Engineer: The target is a competence protein from Heyndrickxia: MKYVKDYQISLTTMGIEAVYHPEYNSRIYDVNGMYYTGRTNQELLDQACELRCTDYNGRINAVRKAFSYDKKTPLVICPIEMIYAIPTKSPKDYDCKWIFPDHIEKLLRKAKHPQILFKNGLTMEINCSYNTFKKQQERARNSLIHFFILVRERSTYRIK

The starting minibinder is: SERERLLRIILRAAREAGLTLPPHVVDFIARLMREAAGDAVDDDRFAEALARKLARQYRNDPNVRRFIDREAAEAAQ

Computed backbone of the complex, before any changes:
């Protein structure tokens, strides 16, 4: 497991969660392995949005408005790059985890909370029920598709 | 005892941060440190650094404070 001071969320990011450590704030599940960083989950997510000329709140509010979602609203970081994430709990909860659904191979049912198996073989425990997570996957996919279509339609119109 | 050592470390970190924590919150933080960091908290320098960070987060971040207060109350039942 490796420390990365300036980790940036990308297409290889699979999941992020808080860690209780004097120096580290987040543990990162990446296609290339597991990392720690001094940045919090919220700092990582907001930076990813800022690199796409927006911020965390702007992306969340757009999804809320389009779908009348409220709690646990999915985050669409970039619809063109297909980077989007779902929270397992309220983002205000310190132990809220963020999962990037395109990397999920399957959900493993467990007694209380499911475990995610990622396509690269890494596993991550999540802290919400199986049914809650399945609903979150559906909401996130709907959000991504909606904004992907909007961008494509507006780009095609401007070409004319 | 090892529990008494962690409680003393946490109380000192809370005092340094200007906090007066209820006993059930101190107990929860000690359990959280053990569960999250395992044997690393046997090192005094590590445990003191982690306790100071948690105390400052509790003081400065309402979301951390709300989370810890909720979890500590549930654990005390």
């Amino acid at each position: 497991m490796k420390y990365v001071k300036d980790y940036q969320i990308s297409l290889t990011t699979m999941g992020i969660e808080a860690v209780y450590h004097p120096e580290y704030n987040s543990r990162i599940y990446d296609v290339n392995g597991m990392y720690y960083t001094g940045r919090t989950n919220q700092e990582l997510l907001d930076q990813a949005c800022e690199l796409r000329c927006t911020d965390y709140n702007g992306r969340i509010n757009a999804v809320r408005k389009a779908f009348s979602y409220d709690k646990k609203t999915p985050l669409v970081i970039c619809p063109i790059e297909m980077i989007y994430a779902i929270p397992t709990k309220s983002p205000k909860d310190y132990d809220c985890k963020w999962i990037f659904p395109d990397h999920i191979e399957k959900l493993l049912r467990k007694a209380k909370h499911p475990q995610i198996l990622f396509k690269n073989g890494l596993t991550m425990e999540i802290n919400c029920s199986y049914n809650t997570f399945k609903k979150q996957q559906e909401r996130a996919r709907n959000s991504l598709i909606h904004f992907f279509i909007l961008v494509r339609e507006r780009s095609t119109y401007r070409i004319k | 005892s090892e529990r008494e050592r962690l409680l003393r470390i946490i109380l000192r970190a809370a005092r340094e941060a200007g906090l007066t924590l209820p006993p059930h919150v101190v107990d929860f933080i000690a359990r959280l440190m053990r569960e999250a960091a395992g044997d690393a908290v046997d090192d005094d320098r590590f445990a003191e650094a982690l306790a100071r960070k948690l105390a400052r987060q509790y003081r400065n971040d309402p979301n951390v404070r709300r989370f810890i207060d909720r979890e500590a109350a549930e654990a005390a039942q």

Analyst: Every structure and binding outcome here is predicted from a modelled interface, not measured.

Engineer: What does swapping the binder's asparagine 63 to glutamine do?

Analyst: It is predicted to be tolerated, with no gain, so the starting design remains the incumbent. On helix 4, Asn63 rests against target Lys92. Glutamine adds hydrogen bonds to the target backbone at Pro91 and Lys92 and reaches Tyr94, yet these bring no evident benefit.

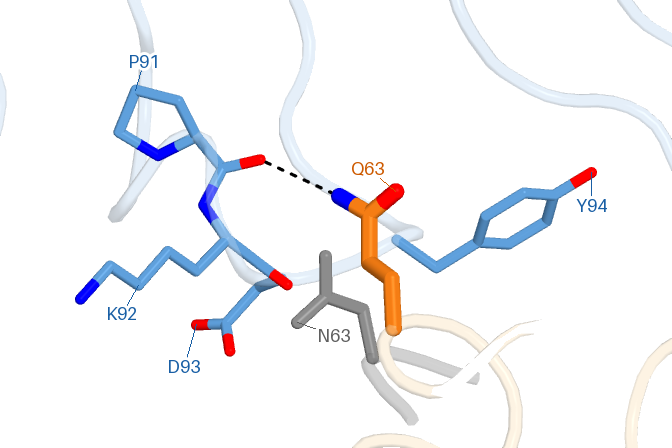
Asparagine 63 (gray) to glutamine (orange), with target Pro91, Lys92, Asp93 and Tyr94 in blue. Each close-up shows one of several predicted models, with close polar atoms joined by dashes; some don't hold up in repeat predictions, and the text doesn't count them.

Engineer: How about leucine 54 to tyrosine with phenylalanine 67 to tyrosine?

Analyst: The modelled interaction gets weaker. Binder Leu54 only grazes target Tyr20, while Phe67 lies against target Tyr94 and Asp95. The mutant cannot be placed reliably, so neither swap can be singled out.

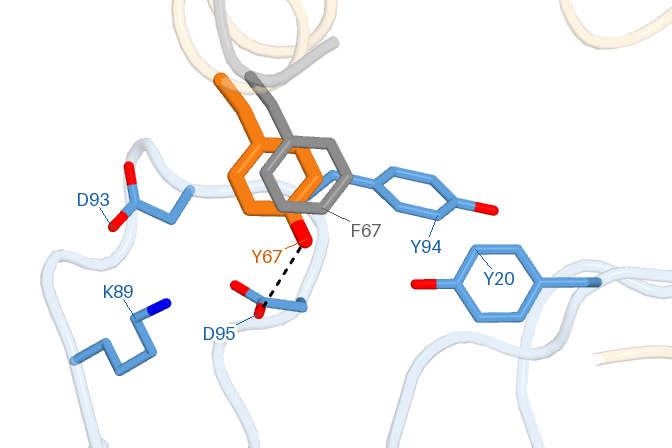
Phenylalanine 67 to tyrosine, near target Tyr20, Tyr94 and Asp95.

Engineer: And alanine 36 to glutamate, on helix 2?

Analyst: The calculation favors it, making this the incumbent. Both side chains touch target Tyr20, so the contacts don't explain the gain, though the longer, charged glutamate may suit the surroundings better.

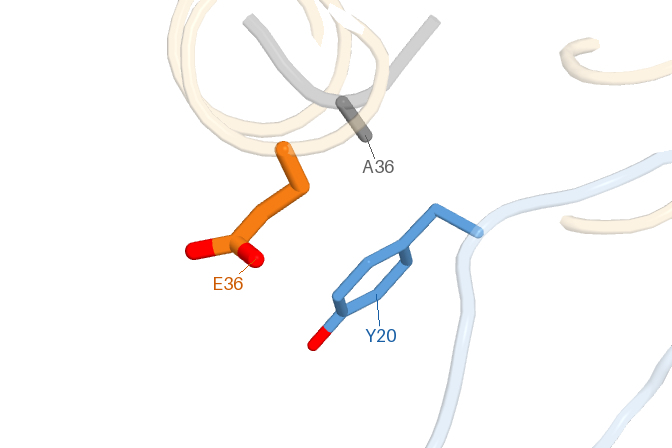
Alanine 36 to glutamate, beside target Tyr20.

Engineer: What happens with leucine 32 to phenylalanine?

Analyst: That swap is predicted to be damaging. Leu32, also on helix 2, leans on target Tyr20. A rigid ring may fit poorly there, but the mutant's placement is uncertain.

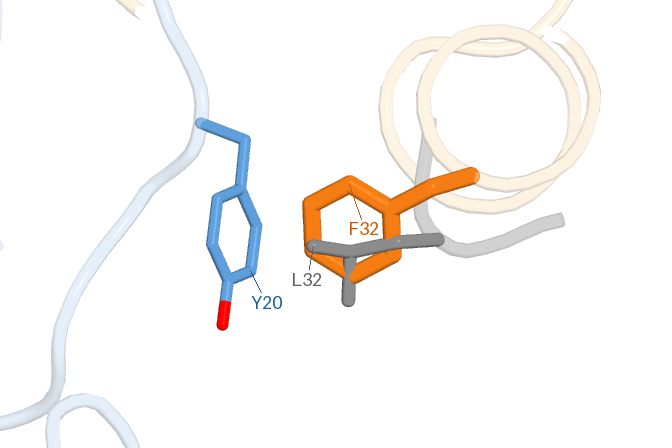
Leucine 32 to phenylalanine, beside target Tyr20.

Engineer: What about glutamate 36 to tryptophan plus arginine 70 to proline?

Analyst: The modelled interaction gets much weaker, with no dependable arrangement. In the incumbent, Glu36 touches target Tyr20, and Arg70 forms a salt bridge with target Asp93, despite the target's like-charged Lys89 nearby. Proline cannot form that bridge and may distort helix 4, while tryptophan may crowd the interface.

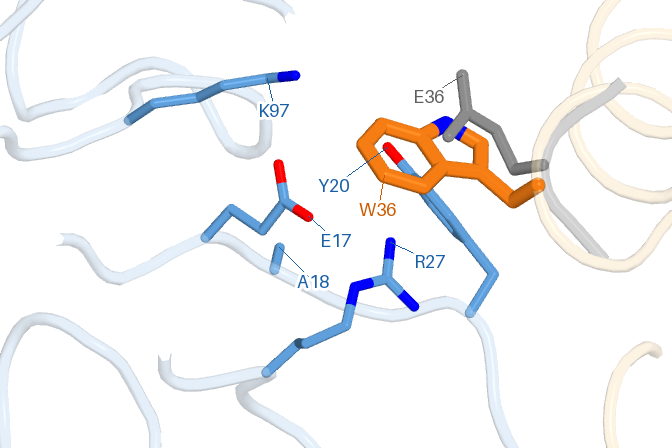
Glutamate 36 to tryptophan, laid onto the earlier design's pose near target Tyr20 and Arg27.

Engineer: And phenylalanine 67 to serine with arginine 70 to lysine?

Analyst: The calculation disfavors the pair. Binder Phe67 covers the target loop from Asp93 to Asp95. Serine offers far less surface, and lysine keeps the charge with a shorter reach. Either could matter, but the model settles on no clear complex.

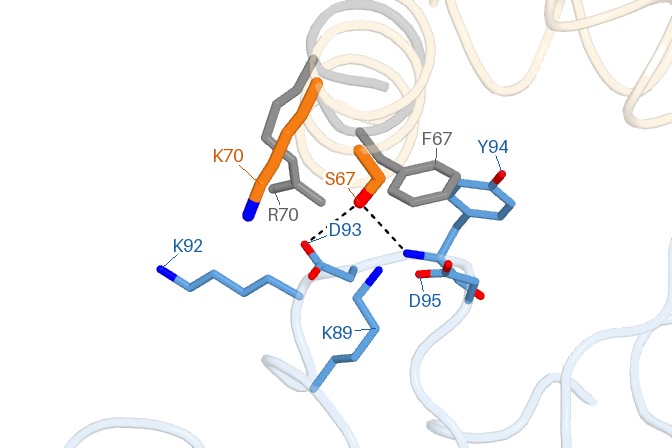
Phenylalanine 67 to serine and arginine 70 to lysine, near target Lys89, Asp93, Tyr94 and Asp95.

Engineer: How does asparagine 63 to alanine fare?

Analyst: The modelled interaction is essentially unchanged, and the incumbent stays. Both residues only brush target Lys92 here, suggesting the amide contributes little.

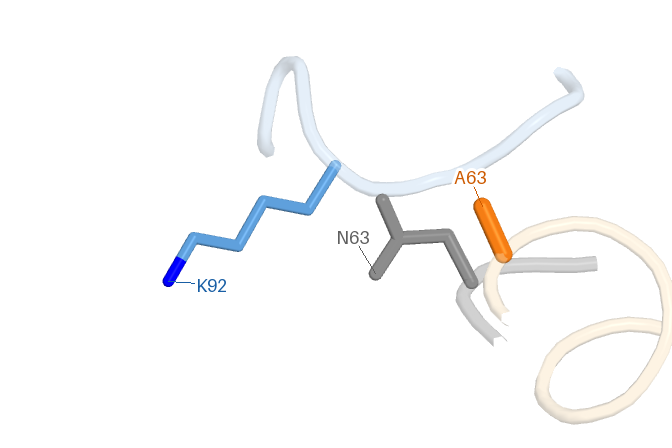
Asparagine 63 to alanine, beside target Lys92.

Engineer: What about leucine 50 to phenylalanine with phenylalanine 67 to histidine?

Analyst: The modelled interaction gets much stronger, and both swaps carry forward. On helix 3, Phe50 meets target Tyr20, His21 and Pro22 as leucine does, but with a broad aromatic face. Binder His67 keeps contact with target Tyr94 and Asp95, leaves Asp93, and now touches and hydrogen-bonds to Tyr20, a bond phenylalanine's ring cannot offer.

Elsewhere, binder Leu54 settles against Tyr20, and Asn63 and Arg66 bond to the backbone of target Lys92. Binder Glu36, Phe46 and Ala49 ease away from target Tyr20, His21 and Pro22, respectively. A closer fit around Tyr20 may explain the gain, though neither swap can take sole credit.

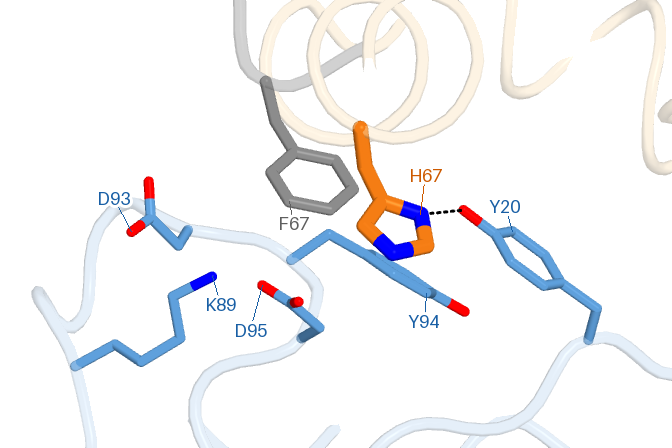
Phenylalanine 67 to histidine, near target Tyr20, Tyr94 and Asp95.

Engineer: And lysine 53 to glutamine with valine 64 to phenylalanine?

Analyst: This mutant is strongly disfavored by the calculation. Binder Lys53 hydrogen-bonds to target Asn25 and the backbone of His21 and Tyr24; glutamine keeps only the contact with Pro22. Binder Phe64 adds target Tyr20 to valine's Tyr94 contact, Glu36 regains Tyr20, and Gln57 bonds to Tyr94. However, binder Leu54, His67 and Ile68 lose their packing against Tyr20. The losses apparently outweigh the additions.

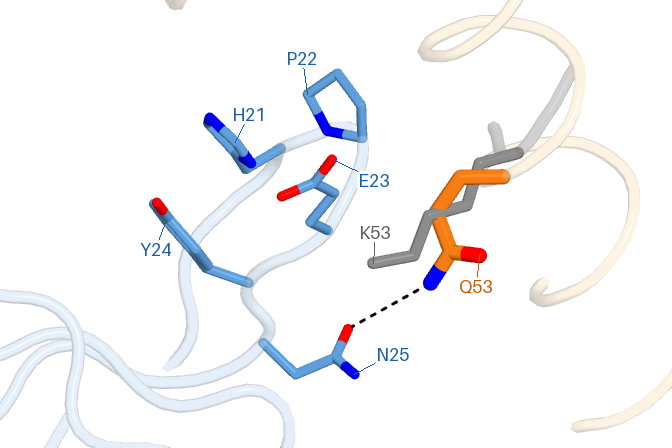
Lysine 53 to glutamine, with target His21 through Asn25.

Engineer: What does phenylalanine 46 to methionine do?

Analyst: It weakens the modelled interaction. Either helix 3 residue touches target Pro22, and binder Glu36 regains target Tyr20. A flat ring probably suits proline better than a flexible chain does.

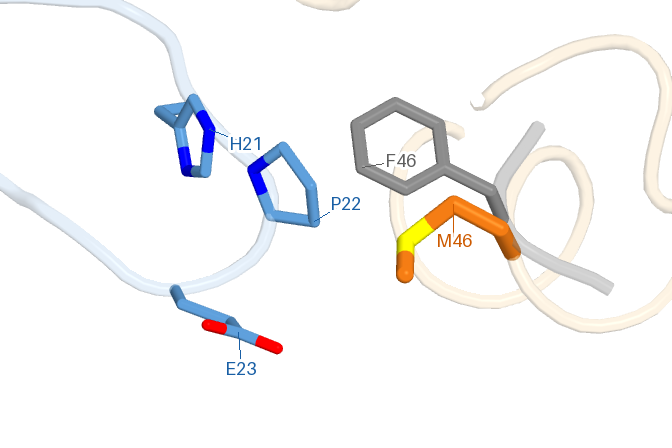
Phenylalanine 46 to methionine, near target His21, Pro22 and Glu23.

Engineer: How about phenylalanine 46 to histidine with arginine 66 to lysine?

Analyst: Together they are predicted to be very damaging. A more polar ring replaces the one against target Pro22, and lysine may miss arginine's bond to the backbone of target Lys92. Without a trustworthy structure, both explanations are tentative.

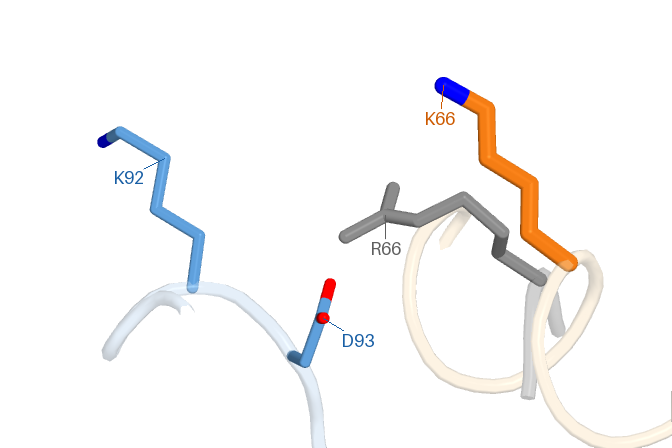
Arginine 66 to lysine, near target Lys92 and Asp93.

Engineer: And leucine 32 to glutamine?

Analyst: The calculation disfavors it. Glutamine still touches target Tyr20, and binder Glu36 gains a salt bridge with target Arg27. Presumably a polar amide covers the tyrosine ring less well than leucine.

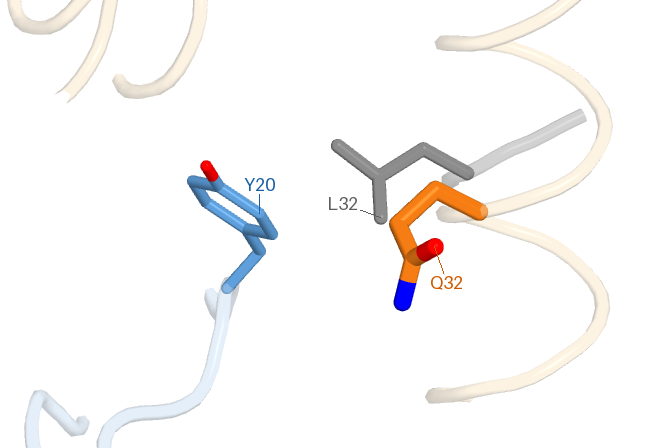
Leucine 32 to glutamine, beside target Tyr20.

Engineer: What about alanine 49 to leucine with glutamine 57 to serine?

Analyst: The modelled interaction becomes far weaker. Both sit on helix 3, with Ala49 skimming target Pro22 and Gln57 just reaching target Tyr20, Asn25 and Tyr94. Such light contacts don't explain so large a loss, and the mutant's position is unresolved.

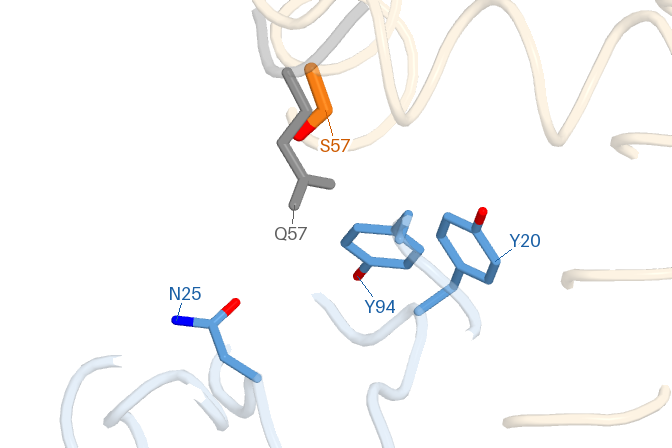
Glutamine 57 to serine, near target Tyr20, Asn25 and Tyr94.

Engineer: And phenylalanine 46 to serine with asparagine 63 to tyrosine?

Analyst: Heavy damage is predicted, and the geometry is uncertain. Serine removes the ring against target Pro22, while bulky tyrosine replaces an amide bonded to the backbone of target Lys92. The methionine result makes losing Phe46 a plausible contributor.

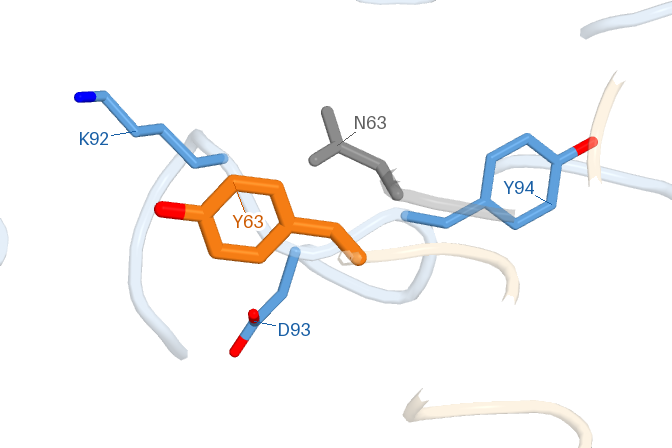
Asparagine 63 to tyrosine, near target Lys92, Asp93 and Tyr94.

Engineer: What happens with lysine 53 to aspartate?

Analyst: The calculation strongly disfavors it and finds no convincing placement. Aspartate is short, negative and unable to donate lysine's hydrogen bonds to target His21, Tyr24 and Asn25, which likely accounts for the loss.

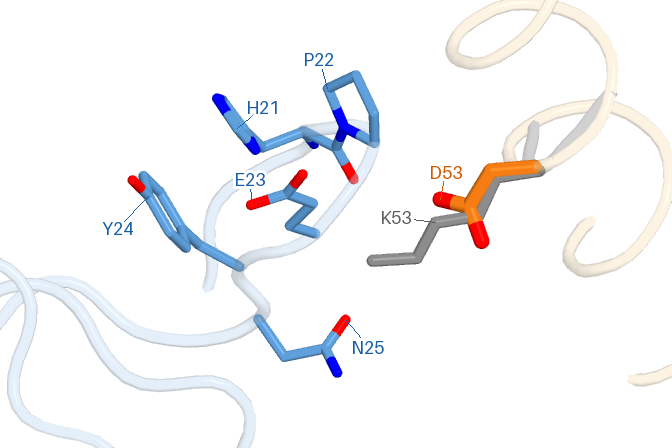
Lysine 53 to aspartate, laid onto the earlier design's pose beside target His21 through Asn25.

Engineer: How about leucine 32 to isoleucine with phenylalanine 50 to glutamate?

Analyst: The modelled interaction weakens greatly. Isoleucine changes the branching beside target Tyr20, and glutamate puts a charge where Phe50 covers target Tyr20, His21 and Pro22. Burying that charge is probably costly, though no reliable structure shows it.

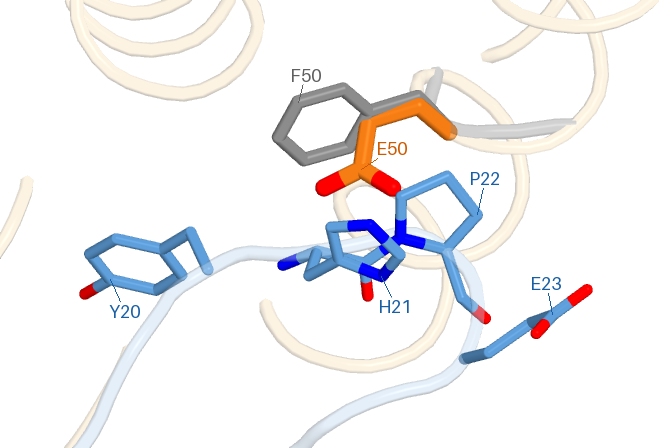
Phenylalanine 50 to glutamate, laid onto the earlier design's pose near target Tyr20, His21 and Pro22.

Engineer: And phenylalanine 28 to tyrosine with asparagine 63 to serine?

Analyst: This mutant is predicted to be advantageous and becomes the incumbent. Position 28, on helix 2, makes no consistent target contact with either ring. Ser63 gives up asparagine's packing and backbone bond at target Lys92 and touches Tyr94 instead. The contacts don't reveal which swap helps.

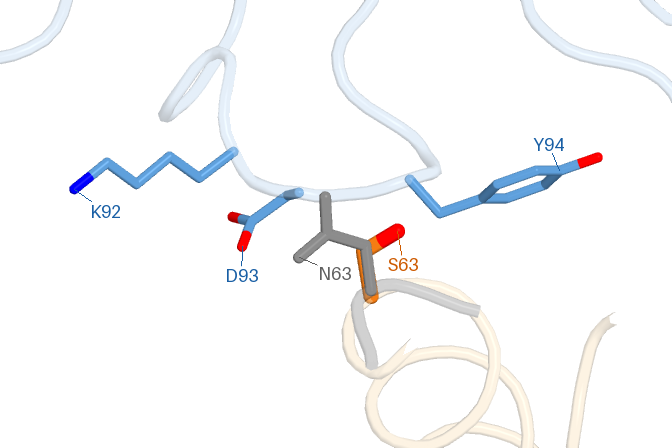
Asparagine 63 to serine, near target Lys92, Asp93 and Tyr94.

Engineer: What does leucine 32 to arginine do?

Analyst: The modelled interaction gets weaker. Arginine still lies against target Tyr20, but alongside the phenylalanine and glutamine results, this suggests a preference for a medium-sized nonpolar side chain.

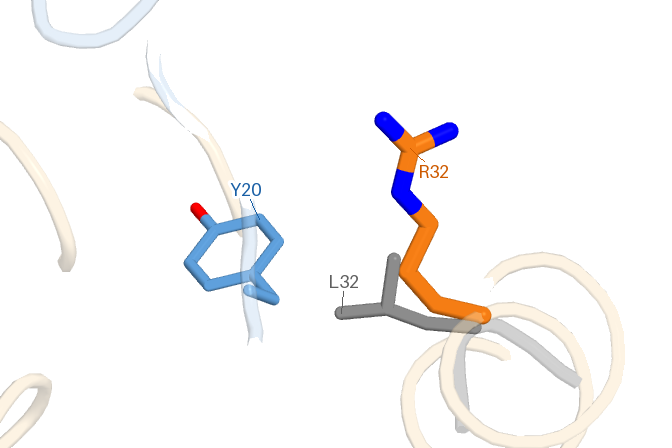
Leucine 32 to arginine, beside target Tyr20.

Engineer: And leucine 32 to histidine with lysine 53 to asparagine?

Analyst: The pair is predicted to be severely damaging, leaving no well-defined complex. Histidine brings polarity beside target Tyr20, and asparagine is probably too short for lysine's bonds to target His21, Tyr24 and Asn25.

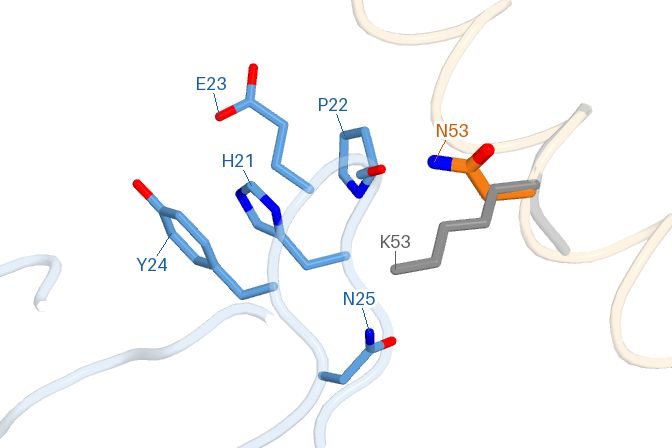
Lysine 53 to asparagine, laid onto the earlier design's pose beside target His21 through Asn25.

Engineer: Which design comes out best overall?

Analyst: The one carrying Tyr28, Glu36, Phe50, Ser63 and His67. Its interface is confidently modelled, and its predicted interaction is much stronger than the starting design's.

Its sequence is: SERERLLRIILRAAREAGLTLPPHVVDYIARLMREEAGDAVDDDRFAEAFARKLARQYRNDPSVRRHIDREAAEAAQ

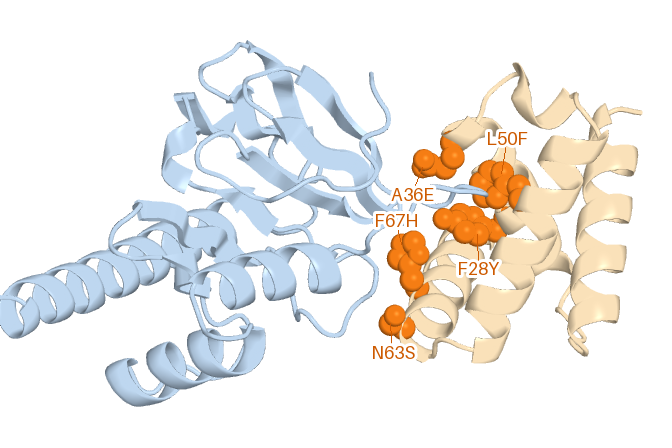
The final complex, with the target pale blue, the binder pale orange and side chains that differ from the start as orange spheres.

Engineer: So what does this target want from a binder?

Analyst: The predictions favor surrounding target Tyr20 with nonpolar side chains, here Leu32, Phe50, Leu54, Val64 and Ile68, plus a hydrogen-bonding ring, His67. They favor aromatic faces at binder positions 46 and 50 against target His21 and Pro22, and a long donor, Lys53, for that loop's backbone and Asn25.

Binder Ser63, Val64 and His67 meet target Tyr94, and Arg66 bonds to the backbone of target Lys92. Binder Glu36 and Arg70 form salt bridges with target Arg27 and Asp95, respectively. Position 63 accepts several small or polar residues, while Phe50 with His67, and Tyr28 with Ser63, are supported only as pairs.

The calculation disfavors polar or bulkier residues at 32, replacing Phe46, and losing Lys53. Combined swaps also suggest avoiding a charge at 50 or a proline in helix 4. Extra contacts alone do not ensure a stronger predicted interaction.